# Side-chain changes in a nanobody against cytidine deaminase

The starting design is a nanobody (VHH) modelled against cytidine deaminase from Saccharomycetales, where it lies across a helix and a neighboring strand.

Target sequence: MPQLDLNNLQPPFSQDHRGLTDVEFETLKTKALEARNLSYSPYSNFKVGCSILLPDNTFIKGANVENASYGACICAERTTITHAVMLGHRSFKALAVSTELESIASPCGICRQVIREFADEKLTLPIFMFNKDGSKFVKMTLDDLLPLSFGPEQLQ

Starting nanobody: EVQLVESGGGLVQPGGSLTLSCAASGFTFSDASMAWYRQAPGKKRELVAYITSDGKKYYMKSVKGRFTISRDNAKNSVYLQMNSLRAEDTAVYYCAASLPYYPPEYWGQGTLVTVSS

In silico complex, binder last:
Amino acid sequence: MPQLDLNNLQPPFSQDHRGLTDVEFETLKTKALEARNLSYSPYSNFKVGCSILLPDNTFIKGANVENASYGACICAERTTITHAVMLGHRSFKALAVSTELESIASPCGICRQVIREFADEKLTLPIFMFNKDGSKFVKMTLDDLLPLSFGPEQLQ
Amino acid sequence: EVQLVESGGGLVQPGGSLTLSCAASGFTFSDASMAWYRQAPGKKRELVAYITSDGKKYYMKSVKGRFTISRDNAKNSVYLQMNSLRAEDTAVYYCAASLPYYPPEYWGQGTLVTVSS
Repeated sequence: MPQLDLNNLQPPFSQDHRGLTDVEFETLKTKALEARNLSYSPYSNFKVGCSILLPDNTFIKGANVENASYGACICAERTTITHAVMLGHRSFKALAVSTELESIASPCGICRQVIREFADEKLTLPIFMFNKDGSKFVKMTLDDLLPLSFGPEQLQ
Repeated sequence: EVQLVESGGGLVQPGGSLTLSCAASGFTFSDASMAWYRQAPGKKRELVAYITSDGKKYYMKSVKGRFTISRDNAKNSVYLQMNSLRAEDTAVYYCAASLPYYPPEYWGQGTLVTVSS
């Protein structure tokens, strides 16, 4: 993992809120932290929470669901996105994750591709990555996390 | 059955004050985070204020310093004290609850606040 100096971030790493109000940002953060309580993680004991700010300015949250066959584990981002899709949402205003690490951890590659499916046309969807207590974070866009990505327009 | 019932809305002149209340039942109130949202006609709903289960408070910029969210766990209630009201504050105000063990939010029916001369 690259080491981040949170006091001197360089692109594509940032801490700007990308148009979220302060209360939206703090709520997104708090809900990602709280969402770890939904986790089913008996094998790793590693809880991950996710929160999504929806276009109607409401929130949804979810957490990782592990499986004894590790290839069948479902990341927090995927449980949360699946729930949002089942509620009829097809786009997101912001996404946050929080792990139990004291440092920053980013979405895995499978989750980046799943997020890509529902990202805005310009791929500017902000993804906030919080540590355990939310005292440390970094923000990246989907395009920063998955450059030149495969998406729905390529199946037309 | 989860219920959230807002009250305290009404007509008020600019510069006036109102206190909104939201009475909650059907869940363990002390575990919940609580929010006030508002929606003016023809506009998107917006998150106005948010209070965590342990009492941390957050506000949208336009209301910070004028509005105060608070909770009383003994009465299972959340409040929004609104001071220095402006015409732009006119909206239906909704109480919402988020529980740590349930992904969806619960919503009240709303109470109308009208700020007009």

All structures and effects on binding here are a prediction model's presumably reasonable guesses, and none has been measured. Residues are numbered sequentially along each chain, without an antibody numbering scheme, and belong to the nanobody unless marked as the target's.

In CDR2, Y50 and Y58 rest on the target helix, while CDR3 reaches target lysines K31 and K61. The framework takes part too: L47 lies against target V23, T27 and F59, W107 meets target T58, and R45 makes a backbone hydrogen bond with target N57. Each design is compared with the baseline, the best design up to that point.

## S98->R/P103->L

In CDR3, S98 hydrogen-bonds to target K31 and K61, and P103 leans on target L38. What do arginine and leucine do here?

Predicted affinity falls sharply, and the nanobody cannot be placed reliably. Arginine may repel the two lysines, and losing proline may loosen the loop, but the effects cannot be separated.

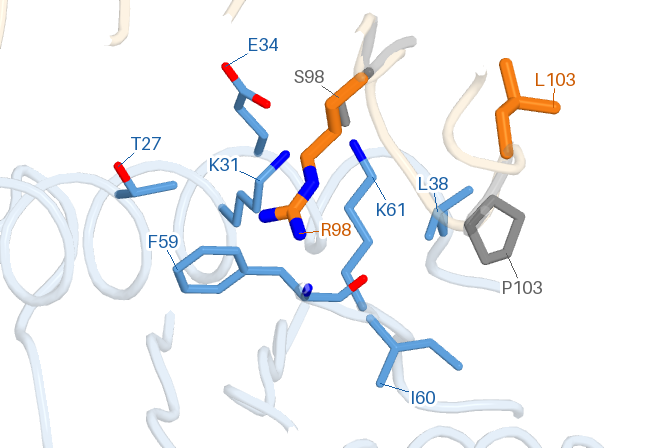
S98->R/P103->L is overlaid on the baseline pose near target K31, L38 and K61, with old side chains gray, new ones orange and target residues blue. Here and below, any dashes link polar atoms that lie close in one sampled model; the discussion ignores those that don't recur across predictions.

## Y58->M

Y58 in CDR2 lies against target V23 and E26. How does methionine fare in its place?

The change is computed to be strongly unfavorable, leaving no trustworthy binding geometry. A flexible chain probably cannot replace the broad, rigid face of the ring.

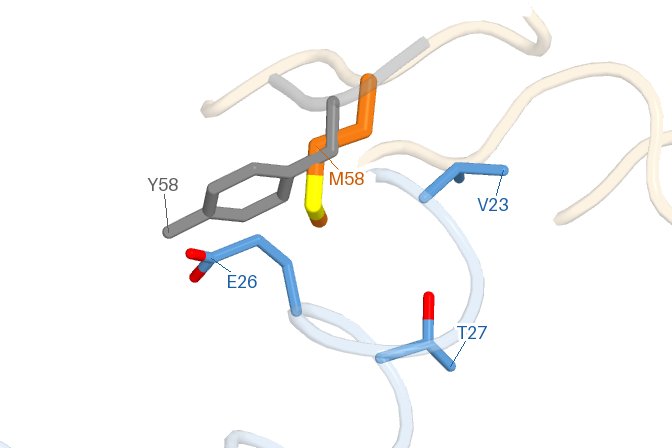
Y58->M is shown with target V23, E26 and T27.

## S33->T/Y102->I

S33 in CDR1 grazes target K31 and E34, and Y102 in CDR3 skims target L38 and K61. What follows when both become branched residues?

The pair is predicted to destabilize the complex greatly, and its arrangement becomes uncertain. Such faint original contacts do not explain so large a loss.

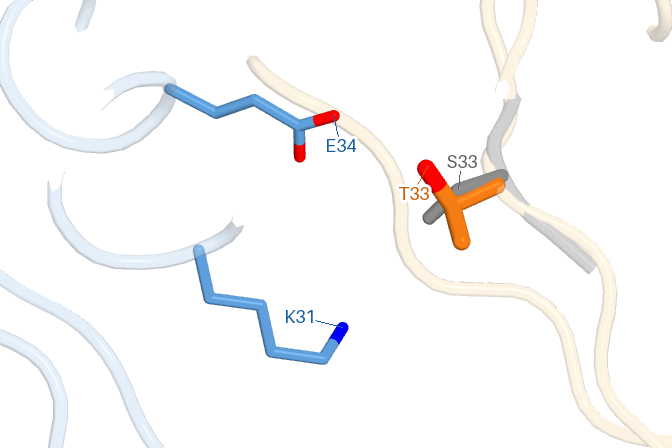
S33->T is overlaid on the baseline pose beside target K31 and E34.

## S33->N/P104->V

S33 sits just within reach of target K31 and E34, while P104 in CDR3 has no lasting contact. What comes of asparagine and valine?

Predicted affinity rises, and this design becomes the baseline. N33 hydrogen-bonds to target E34, V104 settles against target I60, and neighboring P103 gains a backbone-to-backbone hydrogen bond with target K61. The amide's longer reach and a loop freed from one proline could each contribute.

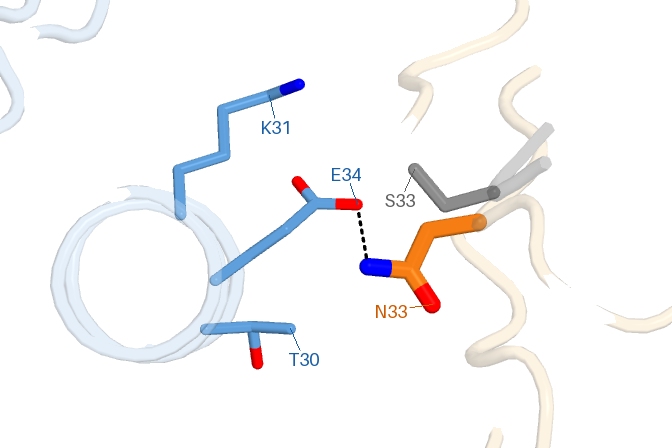
S33->N appears with target T30, K31 and E34.

## N33->K/L99->H

N33 now bonds to target E34, and L99 in CDR3 makes a backbone hydrogen bond with target K61. How do lysine and histidine compare?

Together they are computed to be highly unfavorable, and no dependable pose emerges. Lysine might pair with target E34 but would also approach the positive target K31. Histidine could equally be responsible.

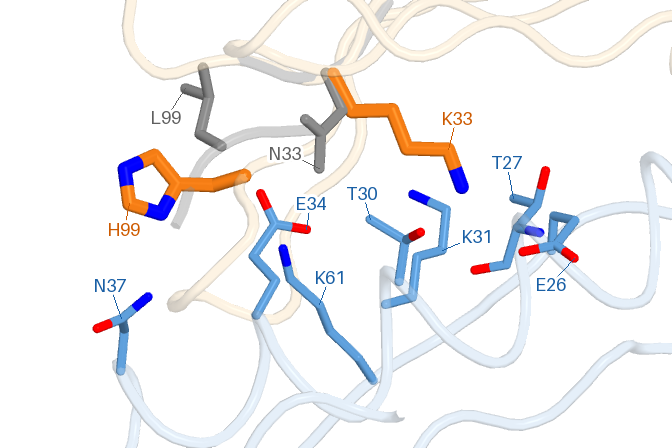
N33->K/L99->H is overlaid on the baseline pose near target K31, E34 and K61.

## Y50->H

Y50 in CDR2 covers target T27 and T30. What does the smaller histidine ring do?

It is predicted to stabilize the complex and is carried forward. H50 still touches both threonines and adds a hydrogen bond to target T27, so a compact polar side chain seems to suit this hydroxyl-bearing patch.

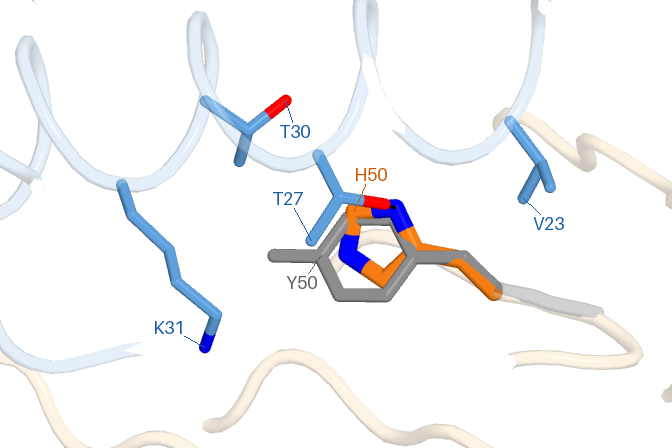
Y50->H is shown among target V23, T27, T30 and K31.

## Y59->A

Y59 in CDR2 only brushes target V23. What happens when it is trimmed to alanine?

Predicted affinity is essentially unchanged, and the baseline keeps tyrosine. A59 has the same marginal contact, suggesting that this ring adds little to the interface.

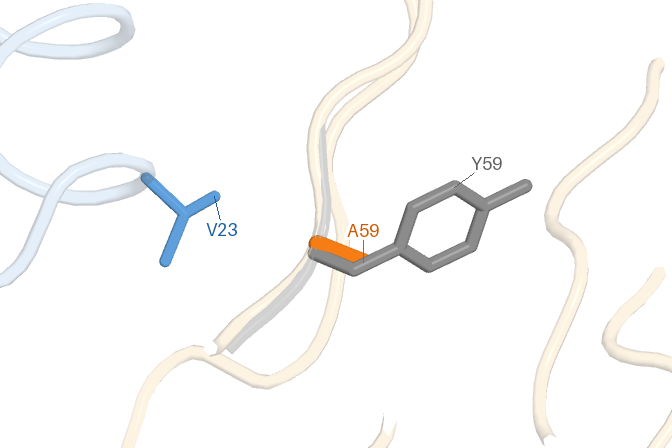
Y59->A is drawn beside target V23.

## L99->D

L99 has its backbone hydrogen bond with target K61. What is the effect of aspartate near that lysine?

The change is computed to be unfavorable. The backbone bond persists and no salt bridge appears, so the contacts leave the loss unexplained. Leucine may help support the loop's shape.

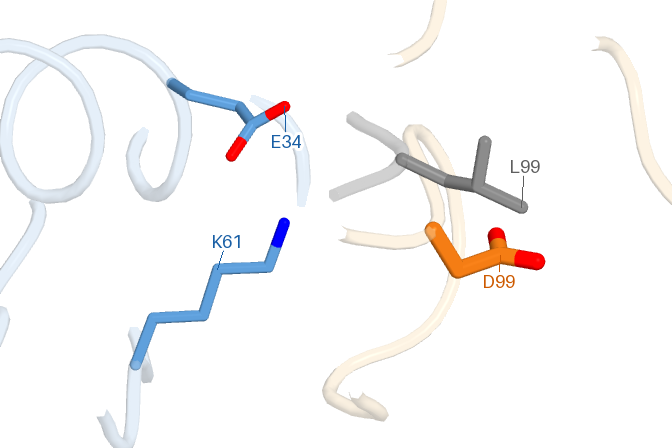
L99->D appears with target E34 and K61.

## Y59->R/L99->I

Y59 lies at the fringe of target V23, and L99 bonds to target K61. How does the design respond to arginine and isoleucine?

Predicted affinity falls, although both contacts stay as they were. Position 99 may prefer leucine's particular shape, but the new charge at 59 cannot be ruled out.

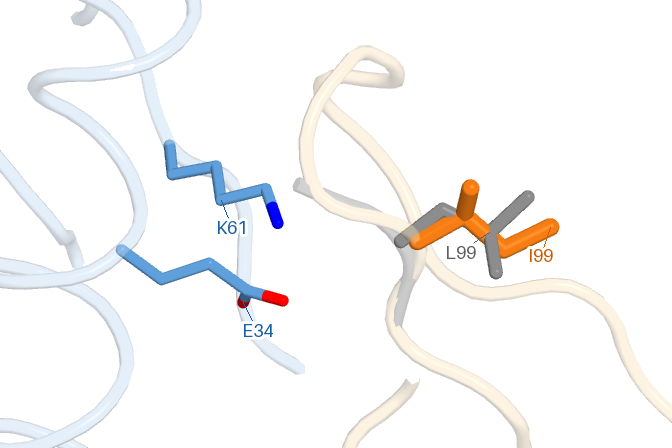
L99->I is shown near target E34 and K61.

## S98->D

In the current baseline, S98 hydrogen-bonds to target K31, E34 and K61. What does aspartate do among these mixed charges?

The change is computed to be favorable and joins the baseline. D98 presses against target K31 and forms salt bridges with both lysines. That double attraction presumably outweighs repulsion from the nearby target E34.

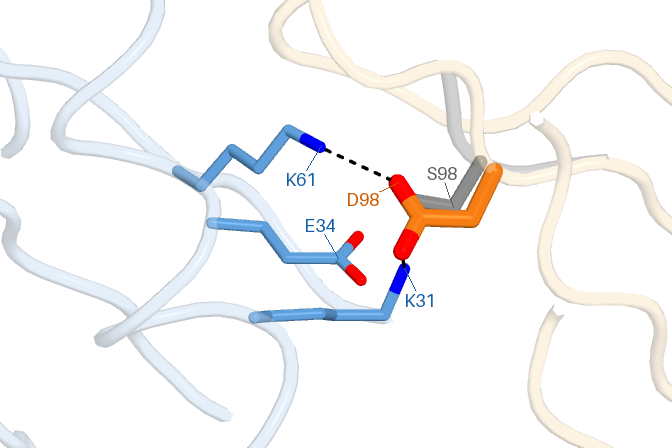
S98->D is drawn with target K31, E34 and K61.

## H50->T/E105->D

H50 touches and hydrogen-bonds to target T27, while E105 in CDR3 lies along target K31 and forms a salt bridge with it. What if both side chains shrink?

The pair is predicted to stabilize the complex, and both changes are kept. T50 now rests on target V23, and D105 retains the salt bridge without the packing. A shorter acid may lose less freedom on binding, but the contacts give no clear explanation, and neither change is tested alone.

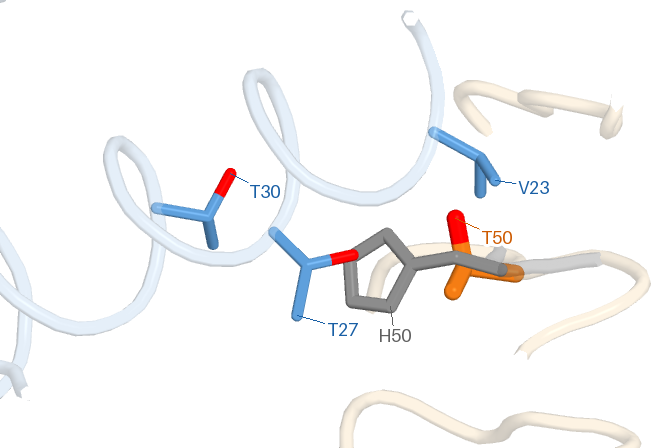
H50->T appears beside target V23, T27 and T30.

## D98->G/Y102->D

D98 bridges target K31 and K61, and Y102 lightly touches target L38 and K61. What results from removing the acid at 98 and placing one at 102?

Predicted affinity falls. G98 only grazes target K31 and E34, and D102 remains peripheral, although P100 gains contact with target E34. The lost salt bridges are a likely cause, possibly along with the lost ring.

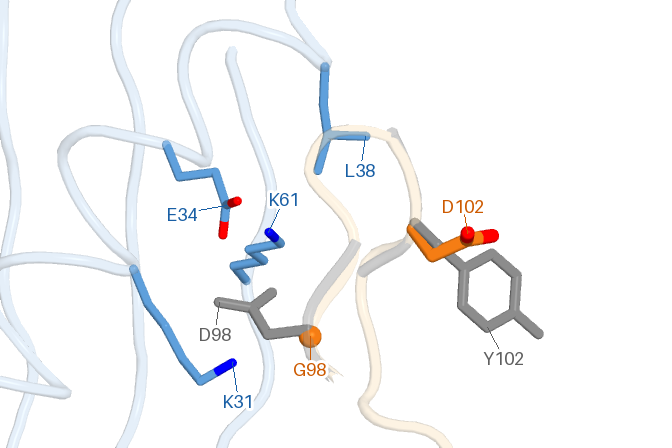
D98->G/Y102->D is shown with target K31, E34, L38 and K61.

## D98->A/P103->Y

D98 pairs with both target lysines, while P103 meets target H83 and shares a backbone bond with target K61. How do alanine and tyrosine fare?

This design is predicted to destabilize the complex severely. Y103 still reaches target H83, but its backbone bond is gone, and A98 makes no salt bridges. Losing both kinds of CDR3 anchor may account for the size of the effect.

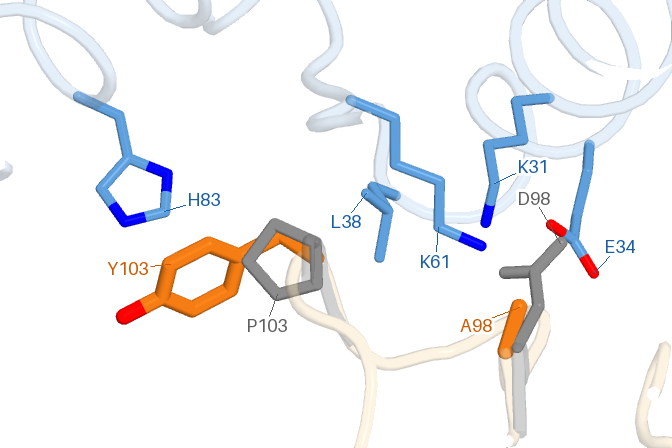
D98->A/P103->Y is drawn near target K31, K61 and H83.

## D98->E/Y102->D

D98 sits between target K31 and K61, with Y102 at the edge of target L38 and K61. What does a longer acid at 98 do alongside aspartate at 102?

Predicted affinity falls steeply. E98 touches both lysines, keeps both salt bridges and remains near target E34, while D102 hardly engages, so the contacts do not explain the drop. The glycine design with the same D102 loses less, which suggests that glutamate's extra length fits poorly.

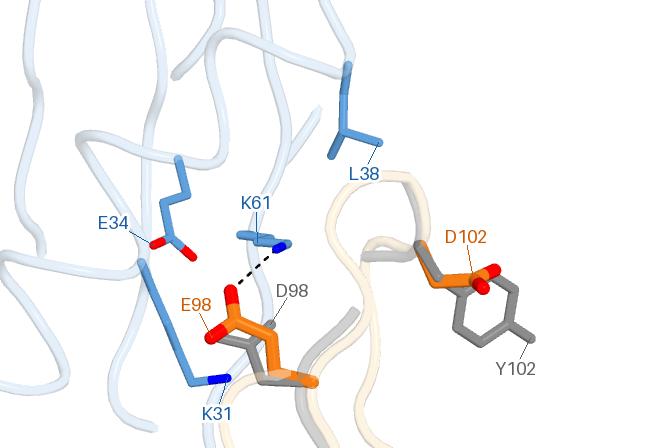
D98->E/Y102->D appears with target K31, E34, L38 and K61.

## P100->V

P100 in CDR3 makes glancing contact with target E34, N37, L38 and K61. What difference does valine make?

The change is computed to be about neutral and is not adopted. V100 leans on target N37, apparently for little net benefit.

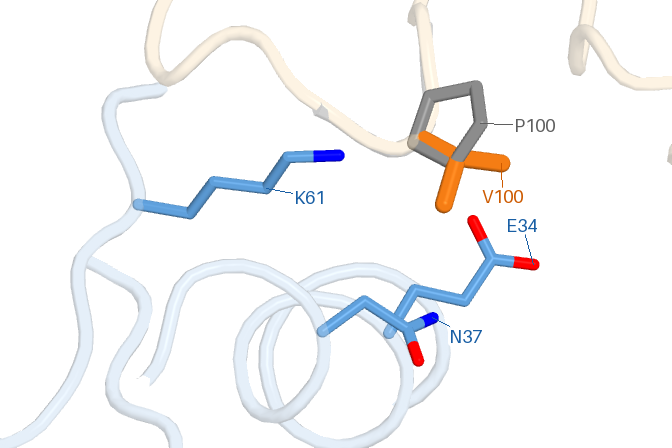
P100->V is shown beside target E34, N37 and K61.

## Y102->T/V104->T

Y102 skims target L38 and K61, and V104 sits against target I60. What happens with threonine at both positions?

Predicted affinity holds roughly steady, and the baseline stands. T102 stays peripheral, and T104 keeps the contact with target I60, probably because threonine shares valine's branched shape.

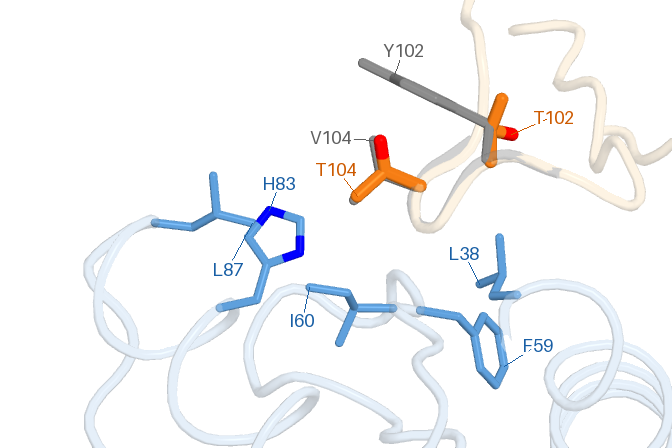
Y102->T/V104->T is drawn with target L38, I60, H83 and L87.

## S33->N/Y50->T/S98->D/P104->V/E105->D

The best design of the series carries these five changes. Its modelled interface is confident, and its predicted affinity is far above that of the start.

Its sequence: EVQLVESGGGLVQPGGSLTLSCAASGFTFSDANMAWYRQAPGKKRELVATITSDGKKYYMKSVKGRFTISRDNAKNSVYLQMNSLRAEDTAVYYCAADLPYYPVDYWGQGTLVTVSS

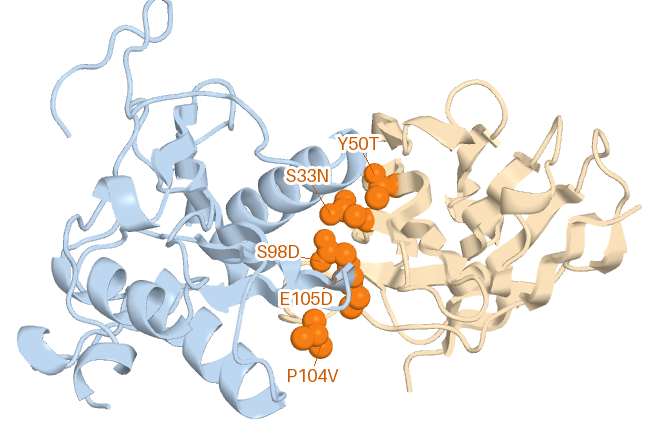
The whole complex is shown with the target pale blue, the nanobody pale orange and the side chains that differ from the start as orange spheres.

## What this target wants from a binder

The predictions favor short acids facing the target lysines: D98 between target K31 and K61, and D105 beside target K31. The case for D98 is firmer because it is tested alone. They also favor a CDR3 that keeps the backbone bonds from L99 and P103 to target K61, with a small branched residue at 104 against target I60.

Along the helix, the preferred design has an aromatic Y58 on target V23 and E26, a compact polar residue at 50, and an amide at 33 reaching target E34. Framework residues R45, L47 and W107, with Y101 on target N37, complete the interface but are never varied. Positions 59, 100 and 102 tolerate at least some substitution.

The predictions argue against methionine at 58 and aspartate at 99. Less directly, the paired changes warn against positive charge near the target lysines, lengthening or removing the acid at 98, and replacing L99 or P103.